The target was the Clan AA aspartic protease from Poribacteria bacterium.

Target sequence: MVRGVVIDHSPYVEVEVFGNRSQTVVTALLDTGFSADLCLPIEIGIALGLELWDVVETELADGTLNLEPSYSAHINWNGELRMVDVILTYSDEALVGTGLLEGKSVNIDFRTGEVMIE

Starting minibinder sequence: RRERVRAAARQFLDALRERLKPLLEAMRAQGGDPGSSKAFYRAMNEVHDELLAELERALAEIEREEAQ

Here is the predicted structure of the unmutated complex.
Amino acid sequence: MVRGVVIDHSPYVEVEVFGNRSQTVVTALLDTGFSADLCLPIEIGIALGLELWDVVETELADGTLNLEPSYSAHINWNGELRMVDVILTYSDEALVGTGLLEGKSVNIDFRTGEVMIE
Amino acid sequence: RRERVRAAARQFLDALRERLKPLLEAMRAQGGDPGSSKAFYRAMNEVHDELLAELERALAEIEREEAQ
């Protein structure tokens, strides 16, 4: 079970991320509009020593194509070490996308502020 | 958080995208996909290593100047 909290009306979880150089815990927004695994601020990805793995093209809402470098990392996800794709961002906010939520049930209780993924 | 670090990180990612785009297009013009082309992945990694080294130098310089 992955646990999180609602902060300022948004659901967050902590994710332990392992790179080639180090590991850290990030607080990431659960973003169902993000269709991949993990998005990290660039400086965190660099500090972790993430390895560039591939390049993909993504289609933006207006139909244009964007070129997206994809990095590789491991995370401790529900007690299992899992290899995930990482997108680096200019933003300061990390995201967990639907790629990590596949096959899981997400409960967000805005009364208590509890977030649970099982 | 320093705005200079964010600007350096943005320049890194922008440059990476700009450098990788023609490499990917050239590989696709040869009928391959990224997973099957050793030349593409070698070039991709070389570009990434170059840009990462530039970023790390920029970050180190910012750190020295801010420590004054």
């Amino acid at each position: 079970m992955v646990r999180g909290v609602v902060i300022d009306h948004s659901p967050y979880v902590e994710v332990e991320v392992f790179g080639n150089r180090s590991q850290t815990v990030v607080t990431a927004l659960l973003d169902t509009g993000f269709s991949a695994d993990l998005c990290l601020p660039i400086e965190i990805g660099i500090a972790l020593g993430l390895e560039l793995w591939d390049v993909v093209e993504t289609e933006l809402a207006d139909g244009t194509l964007n070129l997206e470098p994809s990095y590789s990392a491991h995370i401790n996800w529900n007690g299992e070490l899992r290899m995930v794709d990482v997108i680096l961002t200019y933003s300061d906010e990390a995201l967990v996308g639907t790629g990590l939520l596949e096959g899981k049930s997400v409960n967000i209780d805005f009364r208590t502020g509890e977030v649970m993924i099982e | 958080r320093r705005e200079r670090v964010r600007a350096a990180a943005r320049q890194f990612l922008d440059a990476l995208r700009e450098r990788l785009k023609p490499l990917l297009e050239a590989m696709r013009a040869q009928g391959g996909d990224p997973g099957s082309s050793k030349a593409f992945y070698r070039a991709m990694n070389e570009v990434h290593d170059e840009l990462l080294a530039e970023l790390e130098r920029a970050l180190a310089e910012i750190e020295r100047e801010e420590a004054q």

All structures were predicted, and every binding outcome was inferred from them rather than measured.

The first design made the binder mutations Arg1Lys, Leu13Phe and Arg28Lys. Arg1 had no lasting target contact, while in helix 1, Leu13 rested on target Ile42 and Arg28 formed a salt bridge with target Glu57. The ranking hardly moved, and the starting design remained the parent. Phe13 reached target Ile42, Pro69 and Leu88, suggesting room for a larger hydrophobic group, and Lys28 preserved the charge pair.

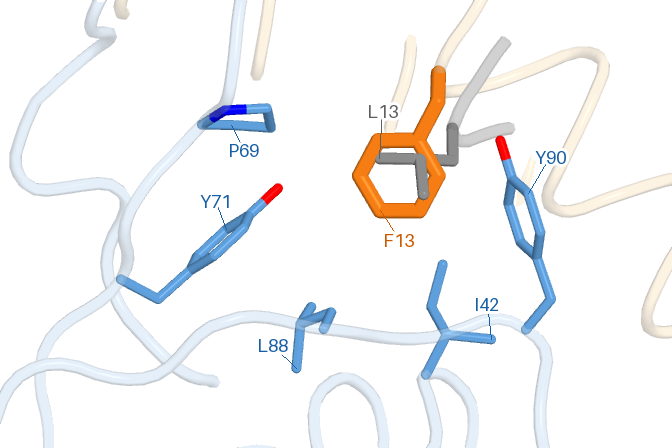
Leu13Phe with target Ile42, Pro69, Tyr71, Leu88 and Tyr90 (old side chain gray, new one orange, target residues blue). Here and below, any dashes link polar atoms that lie close in one sampled model; the discussion ignores those that don't recur across predictions.

The next design combined Leu13Met, Arg17His and, in helix 2, Leu52Met. The leucines touched target Ile42 and Ile46, respectively, while Arg17 paired with target Glu68 and hydrogen-bonded to the Leu67 backbone. The calculation disfavored this set. Met13 shifted to target Pro69 and Tyr90, Met52 stayed on Ile46, and His17 bonded to the target's Leu65 backbone. Losing the Ile42 contact or the salt bridge may have contributed, but neither was isolated.

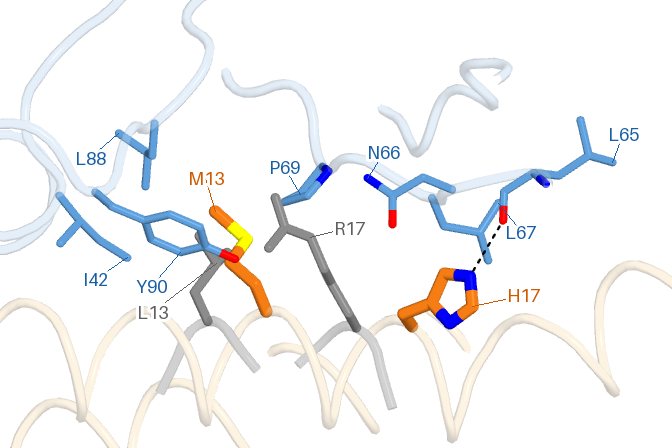
Arg17His and Leu13Met with target Ile42, Leu65, Asn66, Leu67, Pro69 and Tyr90.

Leu16Asn changed a helix 1 residue that lay against target Pro69. By the model, this design was far less likely to bind. It found no reliable placement, probably because a polar amide is costly to bury where leucine had supplied hydrophobic packing.

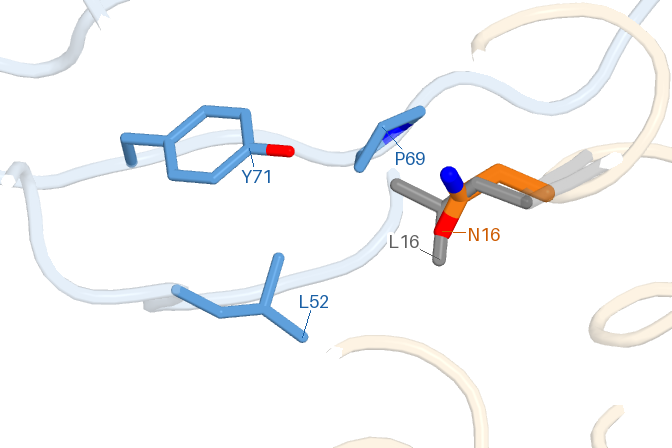
Leu16Asn beside target Leu52, Pro69 and Tyr71.

Phe12Tyr added a hydroxyl to a helix 1 ring that touched target Ile42. The design ranked level with the parent and was not kept. Tyr12 met target Ile46 and hydrogen-bonded to target Tyr71, but binder His48 lost its own bond to that tyrosine, so the changes may have cancelled.

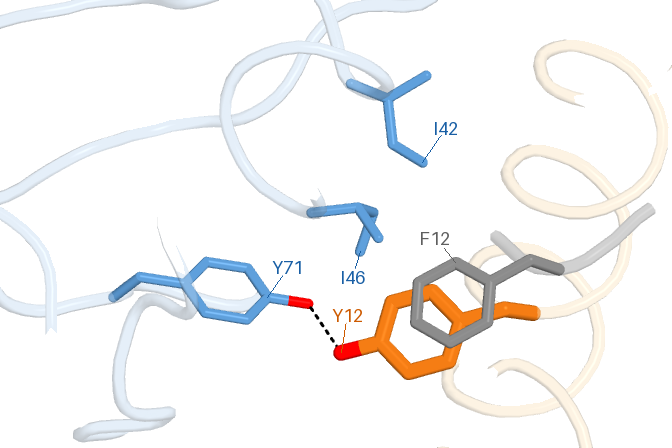
Phe12Tyr near target Ile42, Ile46 and Tyr71.

Arg6Tyr, Phe12Leu and Leu16Ile altered a salt bridge to target Asp92 and contacts with target Ile42 and Pro69, respectively. Predicted binding was much worse. No dependable complex emerged, perhaps because a charge was removed while two hydrophobic side chains were reshaped.

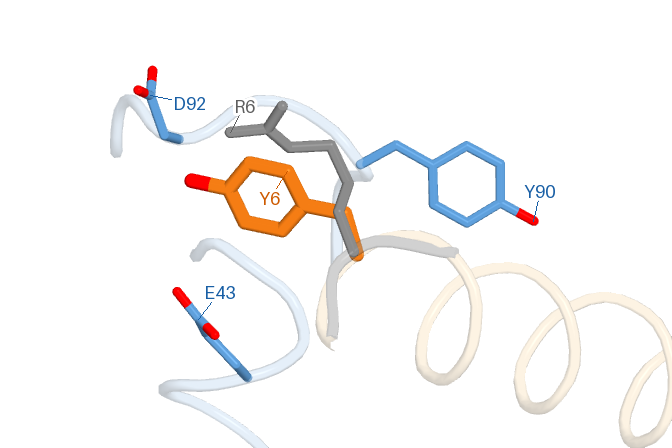
Arg6Tyr with target Glu43, Tyr90 and Asp92.

Arg10Leu replaced a helix 1 arginine that leaned on target Tyr90. The calculation showed no clear preference, and the parent stayed. Leu10 touched the same ring, suggesting that this contact depended on the side chain's carbons more than its charge.

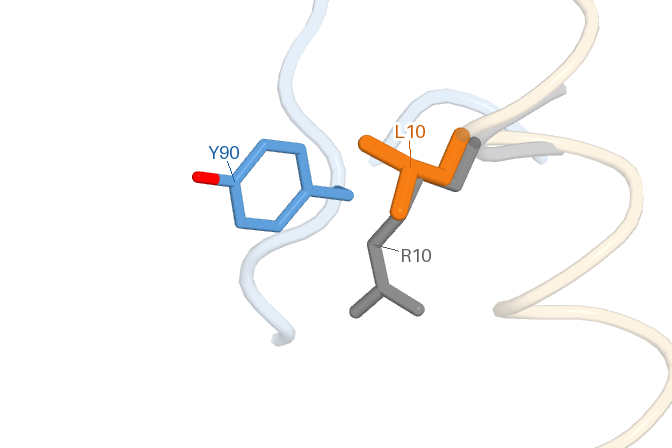
Arg10Leu beside target Tyr90.

Arg1Ala, Leu13Asn and Met44Ala came together. Arg1 lacked a steady partner, Leu13 touched target Ile42, and Met44 in helix 2 covered the target strand residues Leu52, Asp54 and Val55. The design ranked far lower, and the model could not place it with confidence. Removing hydrophobic surface from both helices was a plausible cause.

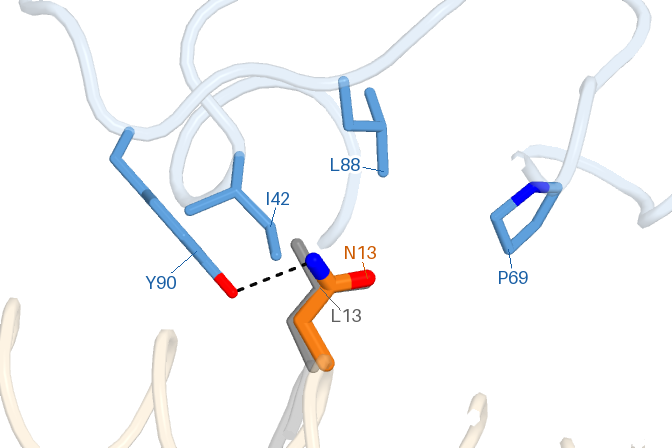
Leu13Asn among target Ile42, Pro69, Leu88 and Tyr90.

Arg6Lys exchanged the helix 1 partner of target Asp92 for another positive residue. This design was predicted to bind better and became the parent. Lys6 kept the salt bridge, binder Asp14 gained contact with target Tyr90, and binder Arg17 stopped resting on target Leu67. The shorter lysine may have let the helix settle differently, though the contacts gave no clear explanation.

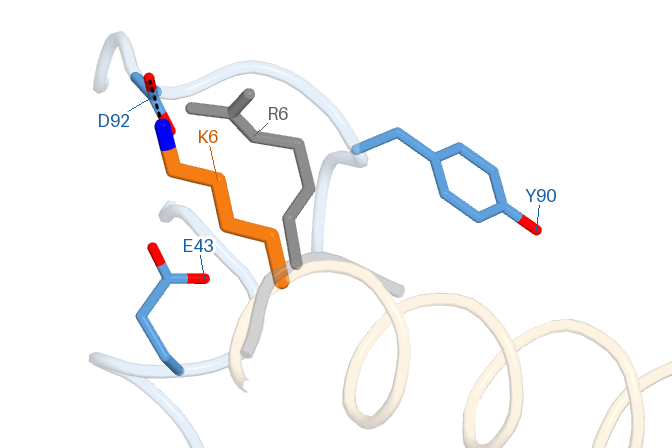
Arg6Lys with target Glu43, Tyr90 and Asp92.

On that parent came Lys6Asn, Leu20Val and Phe40Met. Lys6 paired with target Asp92, Leu20 grazed target Val55 and Leu67, and Phe40 in helix 2 sat on Val55. The calculation strongly disfavored the design and left its position uncertain. The missing charge, poorer packing around Val55, or both could have been responsible.

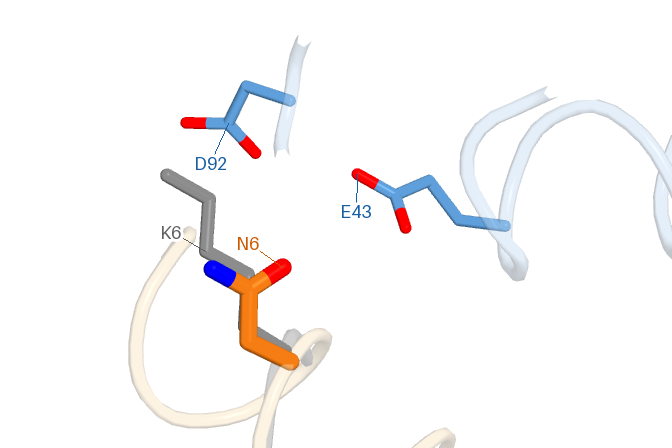
Lys6Asn, laid onto the parent's pose, with target Glu43 and Asp92.

Arg10Lys, Glu25Met and Tyr41Leu followed. Arg10 touched target Tyr90, Glu25 had no stable contact, and Tyr41 in helix 2 lay against target Asp54 and hydrogen-bonded to it. The design ranked lower. Lys10 retained its partner, but Met25 and Leu41 only brushed target Leu65 and Trp53, respectively, and binder Met44 lost Asp54. Removal of the tyrosine seemed the likeliest cause, although it was not tested alone.

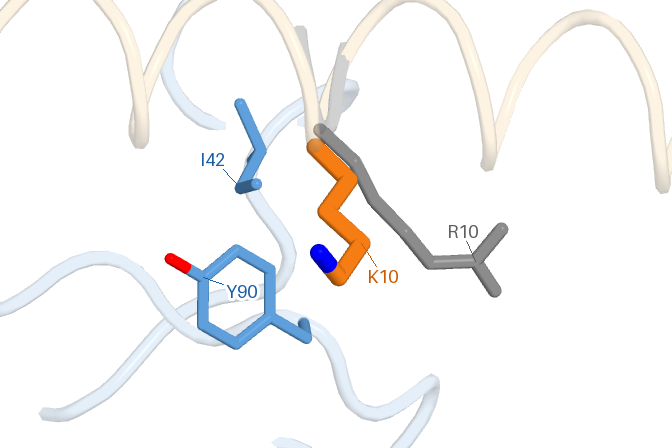
Arg10Lys near target Ile42 and Tyr90.

Leu55Ile moved the branch point of a helix 2 side chain touching target Ile46. Predicted binding was essentially unchanged, so leucine stayed. Ile55 made the same contact, as might be expected from its similar size and hydrophobicity.

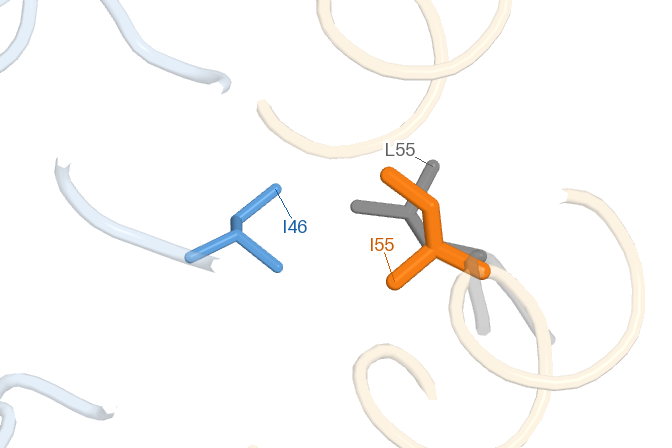
Leu55Ile beside target Ile46.

Ala9Val, Phe12Tyr and Leu16Asn changed helix 1 residues that, in this parent, touched target Ile42, Ile46 and Pro69, respectively. The model rated the design much less likely to bind and gave no trustworthy arrangement. Leu16Asn had done the same alone and was probably sufficient here, leaving the effect of Val9 unknown.

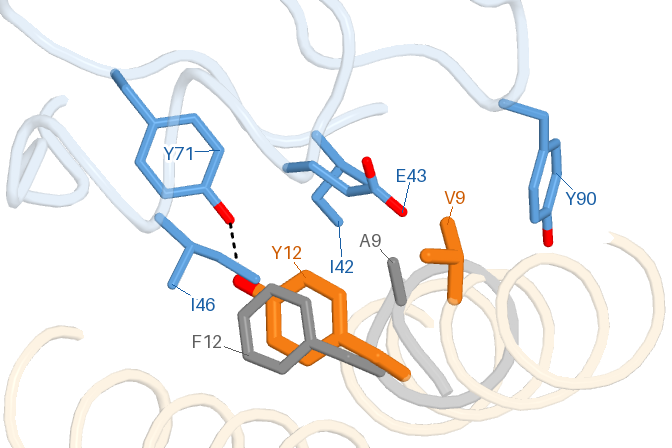
Ala9Val and Phe12Tyr with target Ile42, Glu43, Ile46, Tyr71 and Tyr90.

Another design carried Ala9His, Arg10Met and Arg17Ile. Ala9 touched target Ile42 and Arg10 target Tyr90, while Arg17 lay on target Pro69, paired with Glu68, and hydrogen-bonded to Tyr90 and the Leu67 backbone. The calculation favored this design, and all three mutations joined Lys6 in the new parent. His9 spanned target Ile42, Glu43 and Ile46, Met10 kept Tyr90, and Ile17 kept only Pro69. Binder Leu16 also reached target Leu52, while binder Glu56 lost its salt bridge to target Arg21. Broader packing may have outweighed the lost polar interactions, but no single mutation could be credited.

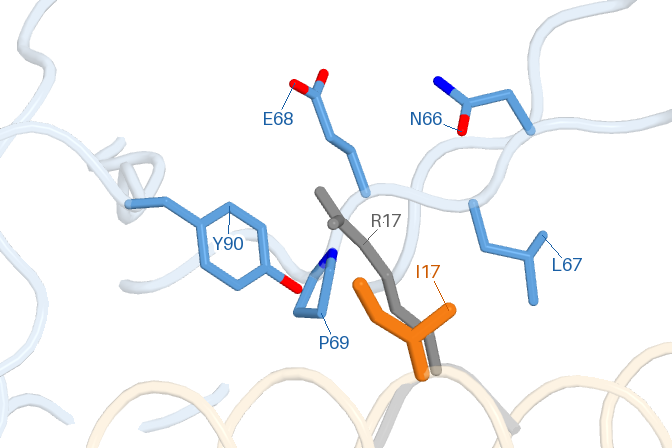
Arg17Ile with target Asn66, Leu67, Glu68, Pro69 and Tyr90.

Leu13Val, Leu20Ile and Lys21His were then made along helix 1. Leu13 nestled among target Ile42, Leu88 and Tyr90, Leu20 skimmed target Val55, Leu67 and Pro69, and Lys21 rested on Leu67. The design was predicted to bind worse. Val13 touched only target Pro69 and Tyr90, while Ile20 and His21 both met Val55. Binder Lys6 lost its salt bridge, and His9 and Phe12 left target Ile46, suggesting that new strand contacts came at the expense of those on the target's helix.

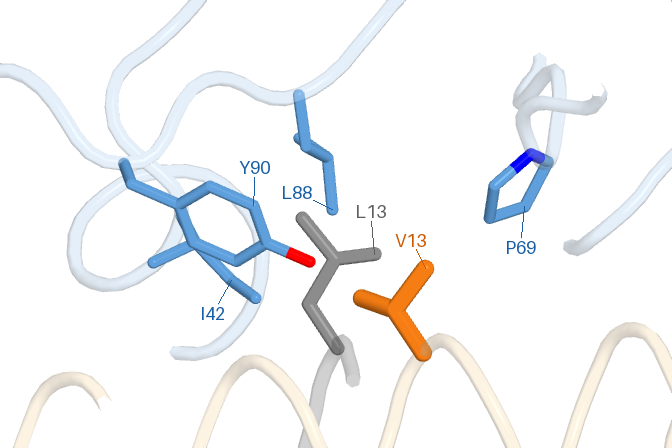
Leu13Val among target Ile42, Pro69, Leu88 and Tyr90.

Met10Arg, Ala26Ser and Asn45Gln were tried together. Met10 lay on target Tyr90, Ala26 had no consistent partner, and Asn45 lightly touched target Leu52. The design ranked about the same and was not carried forward. Arg10 kept the ring contact, again suggesting a tolerant position, and a hydrogen bond from Gln45 to the target's Leu52 backbone brought no evident net gain.

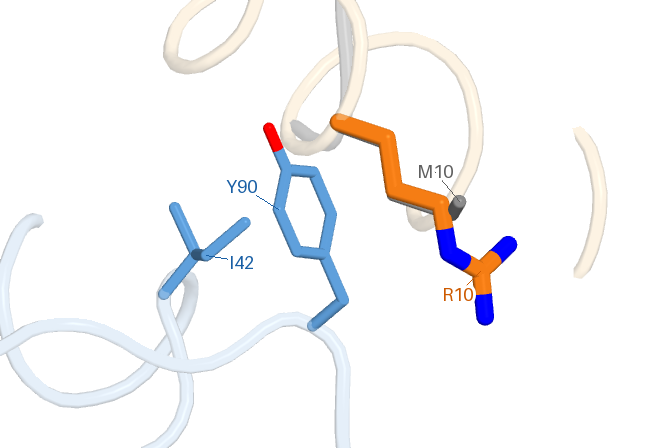
Met10Arg near target Ile42 and Tyr90.

Lys6Leu, His9Pro and His48Val involved both helices. Lys6 paired with target Asp92, His9 covered target Ile42, Glu43 and Ile46, and His48 touched target Leu52 and hydrogen-bonded to Tyr71. This design fell far below the parent, with no convincing bound structure. Proline could have disrupted helix 1, and neither leucine nor valine could make the original polar interactions.

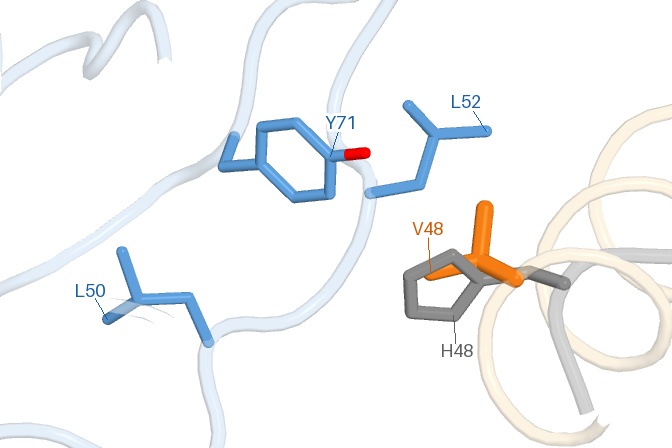
His48Val beside target Leu50, Leu52 and Tyr71.

Asp14Ser, Arg28Trp and Leu52Tyr changed, respectively, a hydrogen bond to target Tyr90, a salt bridge to target Glu57 and a contact with target Ile46. Binding became far less likely by the model, which settled on no reliable orientation. Lost polar interactions or crowding by the new rings were possible reasons.

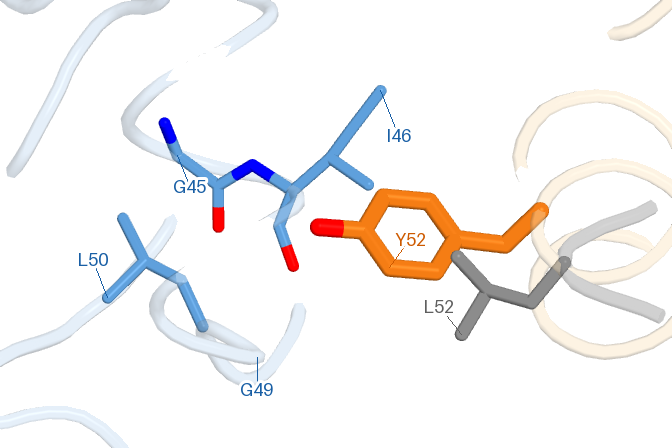
Binder Leu52Tyr with target Gly45, Ile46, Gly49 and Leu50.

Leu24Val shortened a helix 1 residue that touched target Glu57 and Leu67. The calculation rated it on a par with the parent, which was retained. Val24 kept only Leu67, suggesting that packing against the glutamate added little.

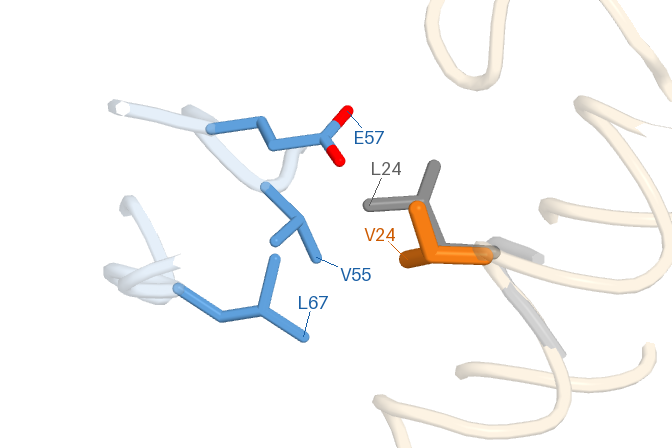
Leu24Val near target Val55, Glu57 and Leu67.

His9Phe, Leu13Tyr and Tyr41Thr came next. His9 touched target Ile42, Glu43 and Ile46, Leu13 met target Ile42, Leu88 and Tyr90, and Tyr41 now lay on target Trp53 and hydrogen-bonded to Glu51. The design ranked lower. Phe9 lost Ile42, Tyr13 added target Pro69, and Thr41 made no lasting contact. Binder Leu16 also left target Leu52, and binder Leu52 and Leu55 left target Ile46. The bulkier helix 1 residues, the shorter Thr41, or both may have loosened the seating of helix 2.

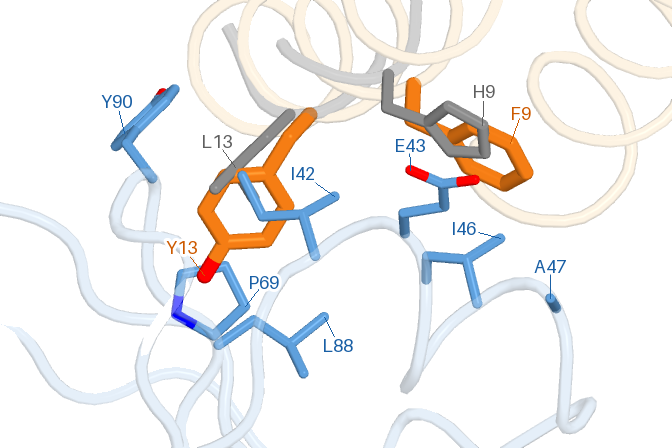
Leu13Tyr and His9Phe with target Ile42, Glu43, Ile46, Pro69, Leu88 and Tyr90.

The best design overall carried Arg6Lys, Ala9His, Arg10Met and Arg17Ile. It ranked far higher than the start, and its interface was predicted with confidence.

Final sequence: RRERVKAAHMQFLDALIERLKPLLEAMRAQGGDPGSSKAFYRAMNEVHDELLAELERALAEIEREEAQ

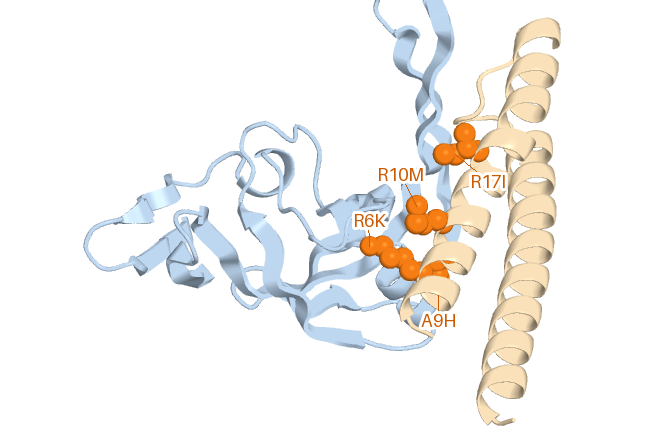
The final complex, with the target pale blue, the binder pale orange and side chains that differ from the start as orange spheres.

The predictions favored a binder that laid hydrophobic side chains over target Ile42, Ile46, Leu52, Pro69, Leu88 and Tyr90. Binder Phe12, Leu13 and Leu16 supplied these from helix 1, and Met44, Leu52 and Leu55 from helix 2, with the most direct evidence for Leu16. His9, Met10 and Ile17 were favored as a group. Position 10 tolerated arginine, leucine or methionine, and designs with Tyr12, Phe13, Val24 or Ile55 held their rank.

Around that core, the favored binder had a positive residue at 6, preferably lysine, facing target Asp92, and another at 28 facing target Glu57. It also kept Asp14, Tyr41 and His48 as hydrogen-bond partners for target Tyr90, Glu51 and Tyr71, respectively. The predictions argued most clearly against a small polar residue at binder position 16. From combined mutations only, they also argued against removing the charge at 6, shrinking Leu13, losing the ring at 41, placing proline in helix 1, or adding bulky aromatics at 28 and 52.